A tyrosine on a helix of chorismate mutase AroH marks the site examined here, beside a short loop and a helical face that mixes leucines with charged side chains. The binder is a nanobody, and its variants are each ranked against the reference, the best design up to that point. All structures and binding outcomes are computed predictions, and none is a measurement.

Target sequence: MVRGIRGAITVEEDTPEAIHQATRELLLKMLEANGIQSYEELAAVIFTVTEDLTSAFPAEAARQIGMHRVPLLSAREVPVPGSLPRVIRVLALWNTDTPQDRVRHVYLREAVRLRPDLESAQ

Starting nanobody sequence: QLQLVESGGGLVQAGGSLRLSCTASGFTTVMGWFRQGPGKEREFVASIHVFAGKTYYADSVKGRFTISRDNAKNTLYLQMNSLKSEDTAVYYCATQDPLFPNRQGGGPYVYWGKGTRVTVSS

Structure prediction before any mutation:
């Protein structure tokens, strides 16, 4: 069975180090919160970045923490006016028997402001 | 603070076998074994990436030692076979900072156990 895990984090500035460090922090927290024990449990990880983040691929951060066999995709986020700036979003596709209501979605830094969107985003 | 507790050390005859264990109190990504013989510098023995499963060994132990992990128990193992007097040392369990990993397992280790003594008699 496949479940989606959502994650989001904000980045202080558009630099490769800031993007990669924020992405590593988010991915590690997503692994921990859901009790993931091996990257073999992940079918794929999809990243989006807001238009104001252009200096690096967040998918490289996944490789930096060892996700070499997991298919990764980085994409541009939909540029809705007034949306929260400098956001990295993650959708991880997880092979698990975990029920949908037991999946733990992760929102870090200023992206905690996006948590009400869990109800609207479904 | 992450705590690491080693066990399984002892006295063993040359040619014999011993298994070391290390239980971690929290989230880890790269774990390793190091050793320090009498009057020597601490040296790398083996490491494993918890999620990727990739292992690395020092040349002096390849083919004789096996590192493994039980992710459910958060426990690292070192199976030591064909022991030699040169393997006499205090063995330390260690982990890297998850946010700043070295993919090859040789990077800075920031959390250390107290060690377990292994003595190989001839």
């Amino acid at each position: 069975m496949v479940r989606g895990i959502r994650g989001a984090i904000t980045v202080e500035e558009d630099t490769p180090e800031a993007i990669h460090q924020a992405t590593r922090e988010l991915l590690l927290k997503m692994l921990e919160a859901n009790g993931i024990q091996s990257y073999e449990e992940l079918a794929a990880v999809i990243f989006t970045v807001t238009e104001d983040l252009t200096s690096a691929f967040p998918a490289e951060a996944a490789r930096q923490i060892g996700m070499h066999r997991v298919p990764l995709l980085s994409a541009r986020e939909v540029p809705v006016p007034g949306s929260l700036p400098r956001v990295i979003r993650v959708l991880a596709l997880w092979n698990t028997d975990t029920p949908q209501d037991r999946v733990r979605h992760v929102y870090l830094r200023e992206a905690v402001r996006l948590r009400p969107d869990l109800e609207s985003a479904q | 603070q992450l705590q690491l507790v080693e066990s399984g050390g002892g006295l063993v005859q040359a040619g014999g076998s011993l298994r070391l264990s290390c239980t971690a109190s929290g989230f880890t990504t790269v774990m390793g074994w190091f050793r320090q013989g009498p009057g020597k510098e601490r040296e790398f023995v083996a490491s494993i990436h918890v999620f990727a499963g990739k292992t690395y060994y020092a040349d002096s132990v390849k083919g004789r030692f096996t590192i493994s992990r039980d992710n459910a128990k958060n426990t690292l193992y070192l199976q030591m076979n064909s022991l030699k007097s040169e393997d006499t040392a205090v063995y330390y369990c260690a982990t890297q900072d998850p946010l700043f990993p070295n993919r090859q397992g040789g990077g800075p280790y920031v959390y250390w156990g107290k060690g377990t003594r292994v003595t190989v008699s001839s």

Numbering is sequential along each chain and follows no antibody scheme. The starting binder meets the target through Phe27 in its first complementarity-determining loop (CDR1), His49, Phe51 and Ala52 in CDR2, framework residue Asn71, and Pro98 to Pro101 in CDR3.

## Design 1: Phe51Trp

The predicted effect of Phe51Trp is a large reduction in target engagement. Binder Phe51 rests against target Leu31, Ile36, Gln37 and Tyr39, and its backbone hydrogen-bonds to that of Tyr39. The variant cannot be placed reliably, perhaps because the larger indole does not fit. Phenylalanine stays.

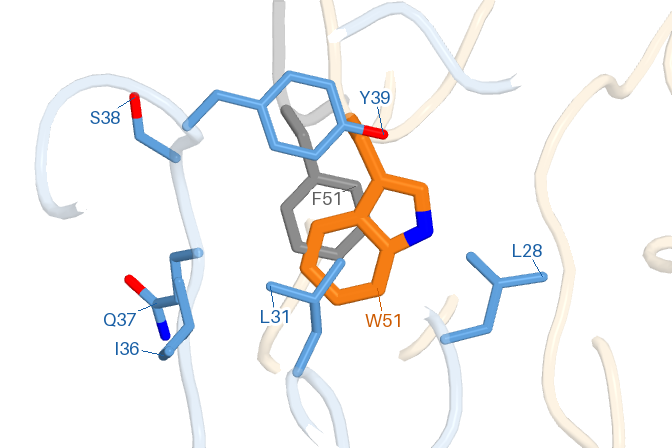
Phe51Trp, with the old side chain in gray, the new one in orange, and target residues including Leu31, Ile36, Gln37 and Tyr39 in blue. In every panel, a dashed line is a polar contact in that particular model; some don't hold up in repeat predictions, and the text doesn't count them.

## Design 2: Phe27Leu

The Phe27Leu substitution hurts predicted binding and is dropped. Binder Phe27 lies across Leu28, Leu31 and Glu32 of the target helix, whereas the leucine variant has no dependable binding mode. Hydrophobicity alone appears insufficient here, and the broad, flat ring may matter.

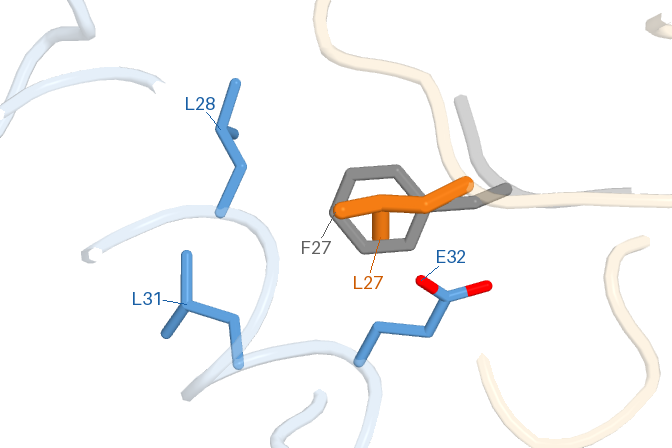
Phe27Leu beside target Leu28, Leu31 and Glu32.

## Design 3: Ala52Gly

For the Ala52Gly variant, computed affinity declines sharply. Binder Ala52 sits against target Tyr39, and with glycine the arrangement of the complex is uncertain. Removing the methyl group may both cost that contact and loosen CDR2. Alanine is kept.

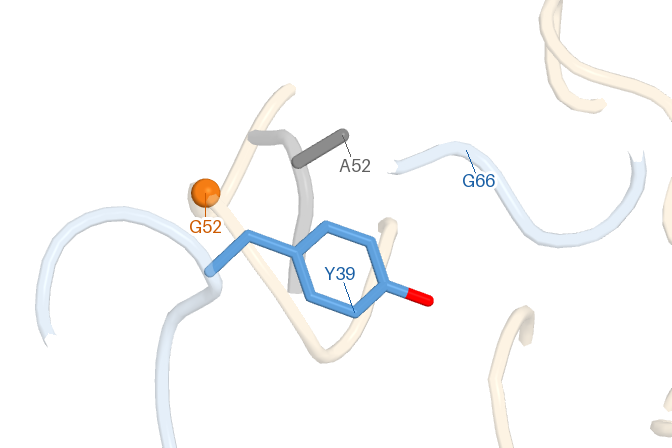
Ala52Gly near target Tyr39 and Gly66.

## Design 4: Phe51Leu

Next is Phe51Leu, which helps predicted binding and is carried forward. Binder Leu51 keeps the packing against target Gln37 and Tyr39 and the backbone hydrogen bond to Tyr39, but gives up Leu31 and Ile36. Lost contacts do not explain a gain, though a smaller side chain may let the paired backbones settle more comfortably.

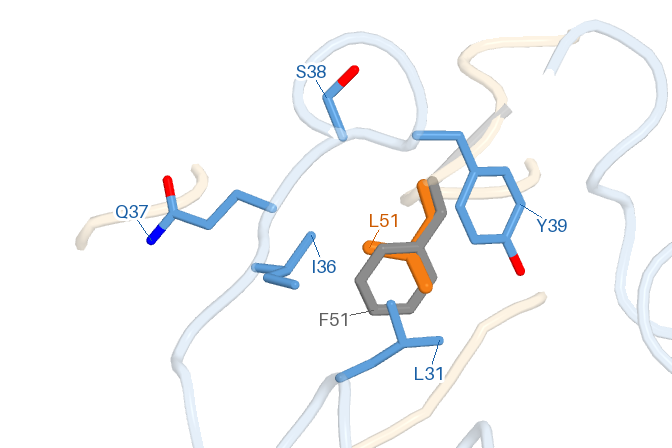
Phe51Leu among target Leu31, Ile36, Gln37, Ser38 and Tyr39.

## Design 5: Ala52Phe

Ala52Phe is expected to make the nanobody a much weaker binder than the reference, and is discarded. The compact contact of alanine with target Tyr39 gives way to an unresolved interface. A phenyl ring probably needs more room than this position offers.

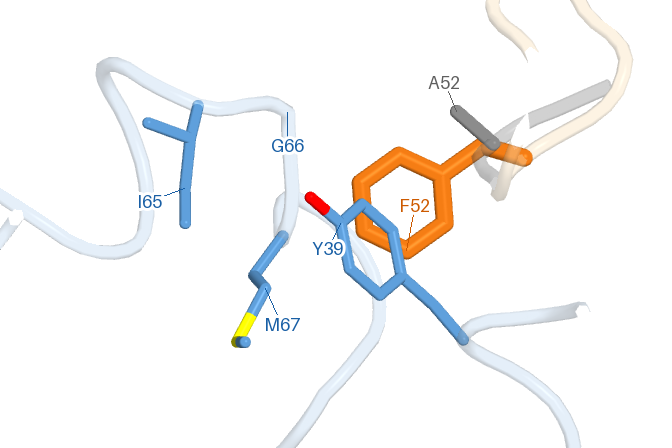
Ala52Phe laid onto the reference pose, with target Tyr39, Ile65, Gly66 and Met67.

## Design 6: Leu99Asn

When Leu99Asn is introduced, the modelled complex is far weaker. Binder Leu99 nestles against target Arg24, Glu25 and Leu28, and its backbone hydrogen-bonds to Arg24. The variant has no trustworthy placement. Asparagine is similar in size but polar, so it likely covers this partly nonpolar surface poorly. Leucine stays.

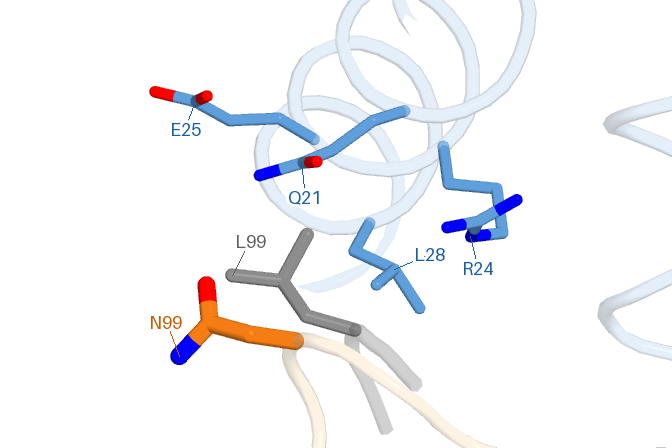
Leu99Asn laid onto the reference pose, with target Gln21, Arg24, Glu25 and Leu28.

## Design 7: Pro98Asp

The computed effect of Pro98Asp is much poorer target engagement, so proline is retained. Binder Pro98 touches target Leu28, while the contacts of aspartate cannot be assigned. The substitution both frees the backbone and brings a charge toward a hydrophobic residue, and either could be responsible.

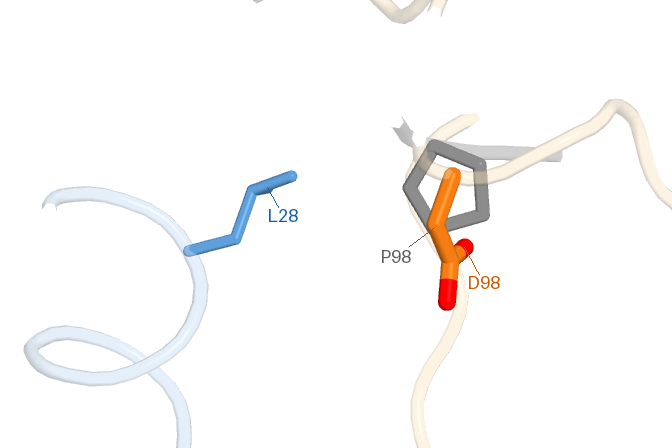
Pro98Asp laid onto the reference pose, with target Leu28.

## Design 8: Ala52Gln

The Ala52Gln substitution severely hurts predicted binding and is not kept. Where alanine leans on target Tyr39, glutamine yields no well-defined complex. Together with the glycine and phenylalanine results, this suggests that binder position 52 needs a side chain, but only a very small one.

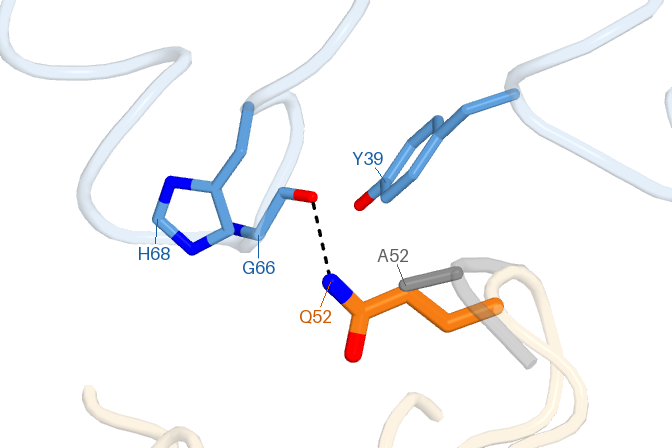
Ala52Gln near target Tyr39, Gly66 and His68.

## Design 9: His49Val

For the His49Val variant, predicted affinity falls steeply. Binder His49 contacts target Tyr39 and hydrogen-bonds to the backbone of Ile65. The orientation of the variant is uncertain, but the valine side chain is shorter and cannot form that bond, which plausibly accounts for the loss. Histidine stays.

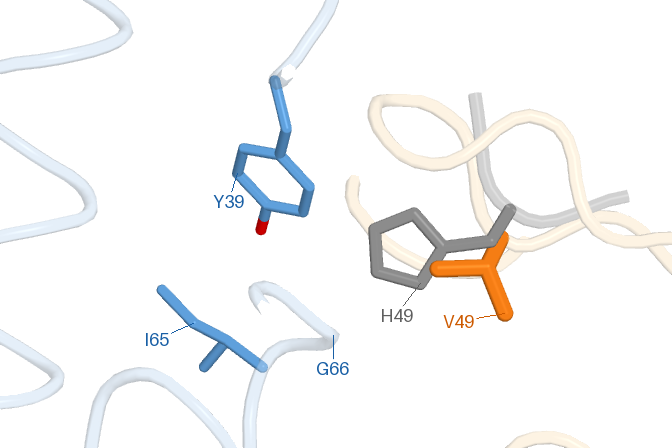
His49Val near target Tyr39, Ile65 and Gly66.

## Design 10: Gln104Pro

Consider Gln104Pro, which helps modelled binding and enters the reference. Neither residue at this CDR3 position makes a persistent contact with the target, so contacts do not explain the gain. Proline restricts the backbone and may favor a loop shape that presents binder residues 98 to 101 well.

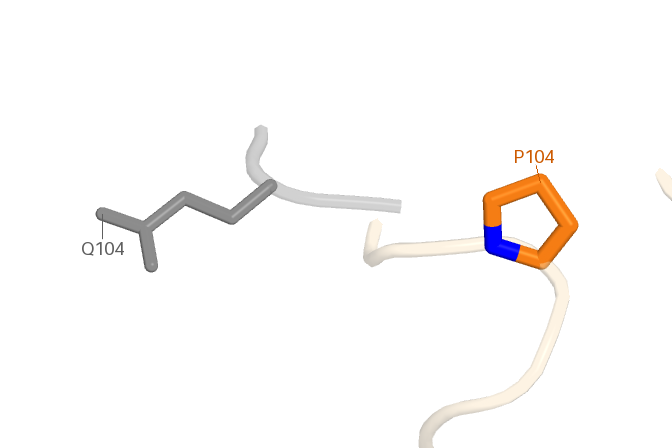
Gln104Pro, with the earlier binder laid onto the new pose and no target residue close enough to draw.

## Design 11: Phe27Tyr

Phe27Tyr is predicted to leave the nanobody far less able to bind, and is set aside. Binder Tyr27 still meets target Leu31 and Glu32 and adds a hydrogen bond to the Ile36 backbone, but it loses Leu28. Accommodating the hydroxyl may draw the ring off that leucine, a cost the new bond apparently does not repay.

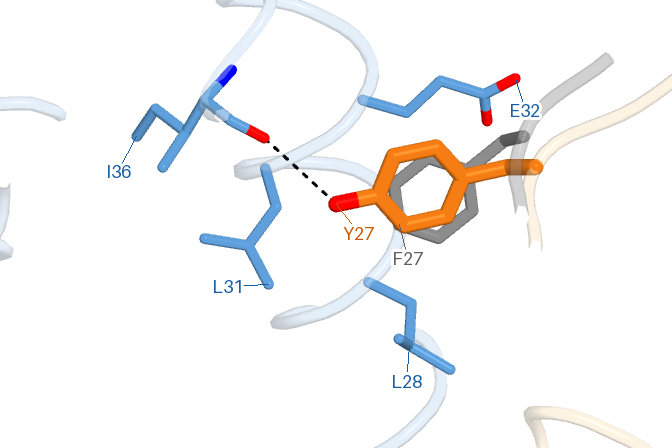
Phe27Tyr beside target Leu28, Leu31, Glu32 and Ile36.

## Design 12: Leu99Glu

With Leu99Glu in place, the computed complex is much weaker, and leucine is retained. Binder Glu99 keeps the backbone hydrogen bond to target Arg24 and the contact with Leu28, but no longer packs against Arg24 or Glu25. Repulsion from Glu25 may contribute.

Neighboring contacts also shift. Binder Pro98 leaves target Leu28, binder Phe100 trades target Gln21 for Arg24, and binder Pro101 trades target Arg24 for Ile65.

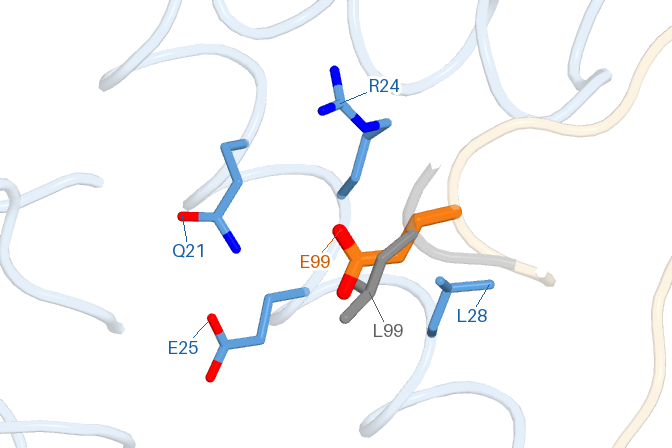
Leu99Glu beside target Gln21, Arg24, Glu25 and Leu28.

## Design 13: Pro108Gly

The predicted effect of Pro108Gly is improved target engagement, and the variant becomes the reference. This position, late in CDR3, has no stable target contact before or after. Elsewhere, binder Asn71 gains a backbone hydrogen bond to target Gln37. A more flexible loop may let the nanobody seat differently, although the link is indirect.

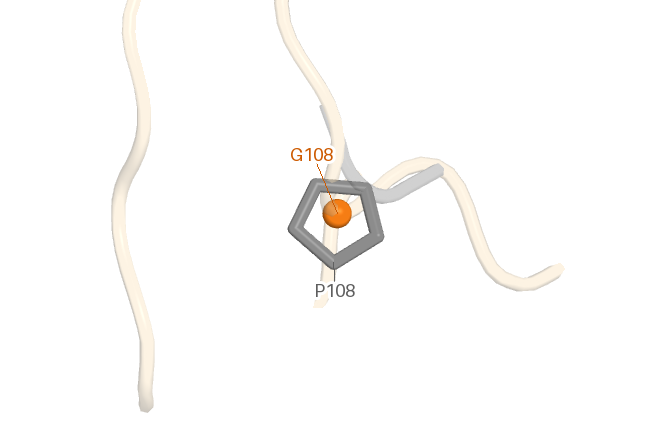
Pro108Gly, with no target residue close enough to draw.

## Design 14: Phe27Lys

The Phe27Lys substitution greatly harms modelled binding and is dropped. The ring that covers target Leu28, Leu31 and Glu32 is gone, and no reliable arrangement emerges. Lysine could in principle pair with Glu32, but a flexible, charged chain seems a poor cover for the leucines.

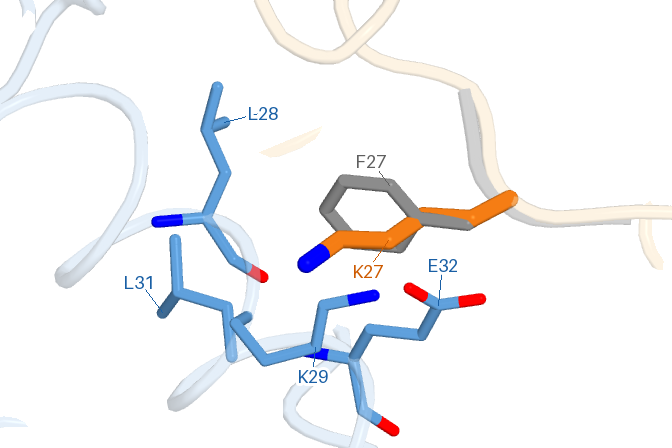
Phe27Lys laid onto the reference pose, with target Leu28, Lys29, Leu31 and Glu32.

## Design 15: His49Ile

For the His49Ile variant, expected affinity declines, so histidine stays. Binder Ile49 only grazes target Ile65, losing both the hydrogen bond to its backbone and the packing against Tyr39. Binder Leu51 gains contact with target Leu31, but binder Asn71 loses its backbone bond to target Gln37. As with valine, an aliphatic side chain seems unable to replace the polar ring.

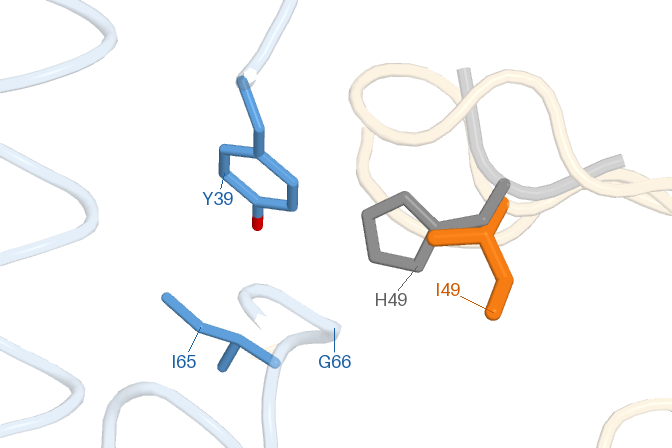
His49Ile near target Tyr39, Ile65 and Gly66.

## Design 16: Leu51Glu

Next comes Leu51Glu, which strongly hurts predicted binding and is not adopted. Binder Leu51 lies against target Gln37 and Tyr39 and pairs with the Tyr39 backbone, whereas the glutamate variant cannot be positioned with confidence. Partly burying a carboxylate here is probably costly.

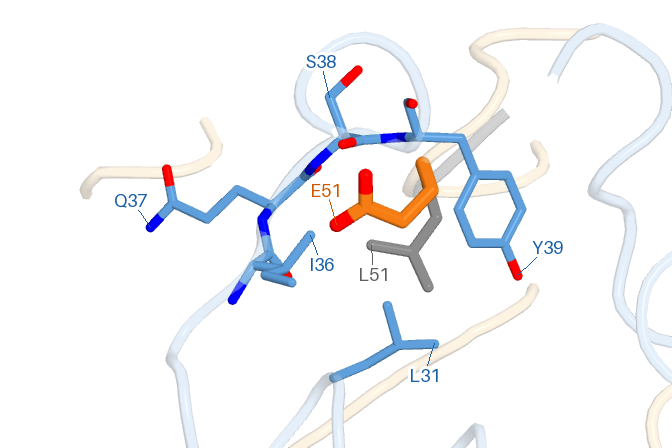
Leu51Glu laid onto the reference pose, with target Leu31, Ile36, Gln37 and Tyr39.

## Design 17: Leu51Trp

Leu51Trp is expected to render the nanobody much less effective at binding, and leucine remains. No clear binding mode replaces the leucine contacts with target Gln37 and Tyr39. Tryptophan fares as poorly here as in the starting design, which supports a size limit beside the backbone hydrogen bond.

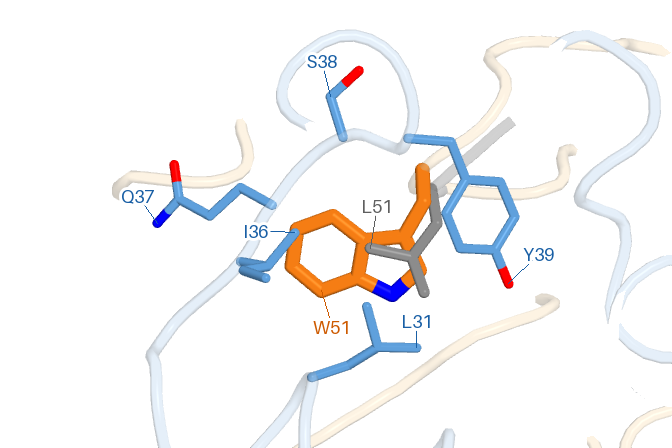
Leu51Trp laid onto the reference pose, with target Leu31, Ile36, Gln37 and Tyr39.

## Design 18: Leu99Trp

When Leu99Trp is introduced, the predicted complex is far weaker, and the reference stands. Binder Trp99 keeps target Leu28 and reaches Lys29 and Glu32, but abandons Arg24 and Glu25, including the backbone hydrogen bond. Binder Pro98, Phe100 and Pro101 also lose target Leu28, Gln21 and Arg24, respectively. The bulky indole appears to displace CDR3 along the helix.

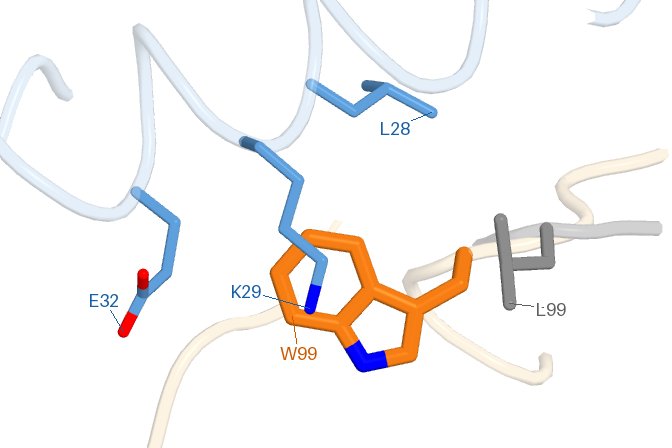
Leu99Trp, with the earlier binder laid onto the new pose, beside target Leu28, Lys29 and Glu32.

## The resulting design

The best design carries Phe51Leu, Gln104Pro and Pro108Gly. Its predicted binding is far better than that of the starting nanobody, and its interface is modelled with moderate confidence.

Final nanobody sequence: QLQLVESGGGLVQAGGSLRLSCTASGFTTVMGWFRQGPGKEREFVASIHVLAGKTYYADSVKGRFTISRDNAKNTLYLQMNSLKSEDTAVYYCATQDPLFPNRPGGGGYVYWGKGTRVTVSS

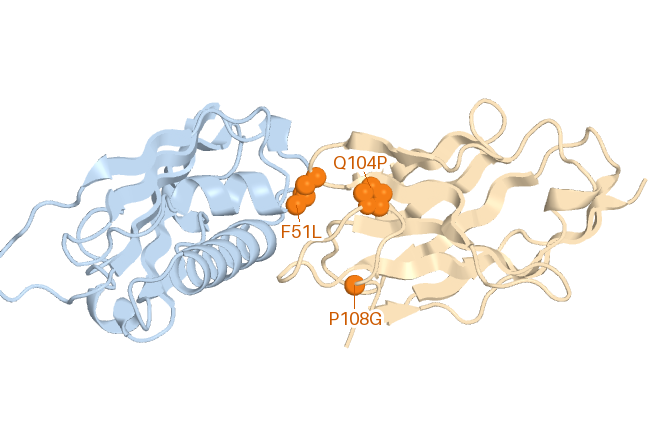
The whole final complex, with the target in pale blue, the binder in pale orange, and the side chains that differ from the start as orange spheres.

Around target Tyr39, the predictions favor a closely fitted CDR2. Binder position 49 prefers histidine, which packs against the tyrosine and hydrogen-bonds to the target Ile65 backbone. Position 51 prefers a medium-sized hydrophobic residue, leucine over phenylalanine, with its backbone paired to Tyr39, and position 52 prefers the small methyl of alanine.

Along the target helix bearing Arg24, Leu28 and Leu31, the predictions favor an unsubstituted phenyl ring at binder position 27, proline at 98, and leucine at 99 with its backbone bonded to Arg24. Away from direct contact, they favor proline at 104 and glycine at 108, possibly through loop shape.

They disfavor charged or more polar replacements at binder positions 27, 51, 98 and 99, tryptophan at 51 or 99, aliphatic replacements for the rings at 27 and 49, and either removing or enlarging the side chain at 52.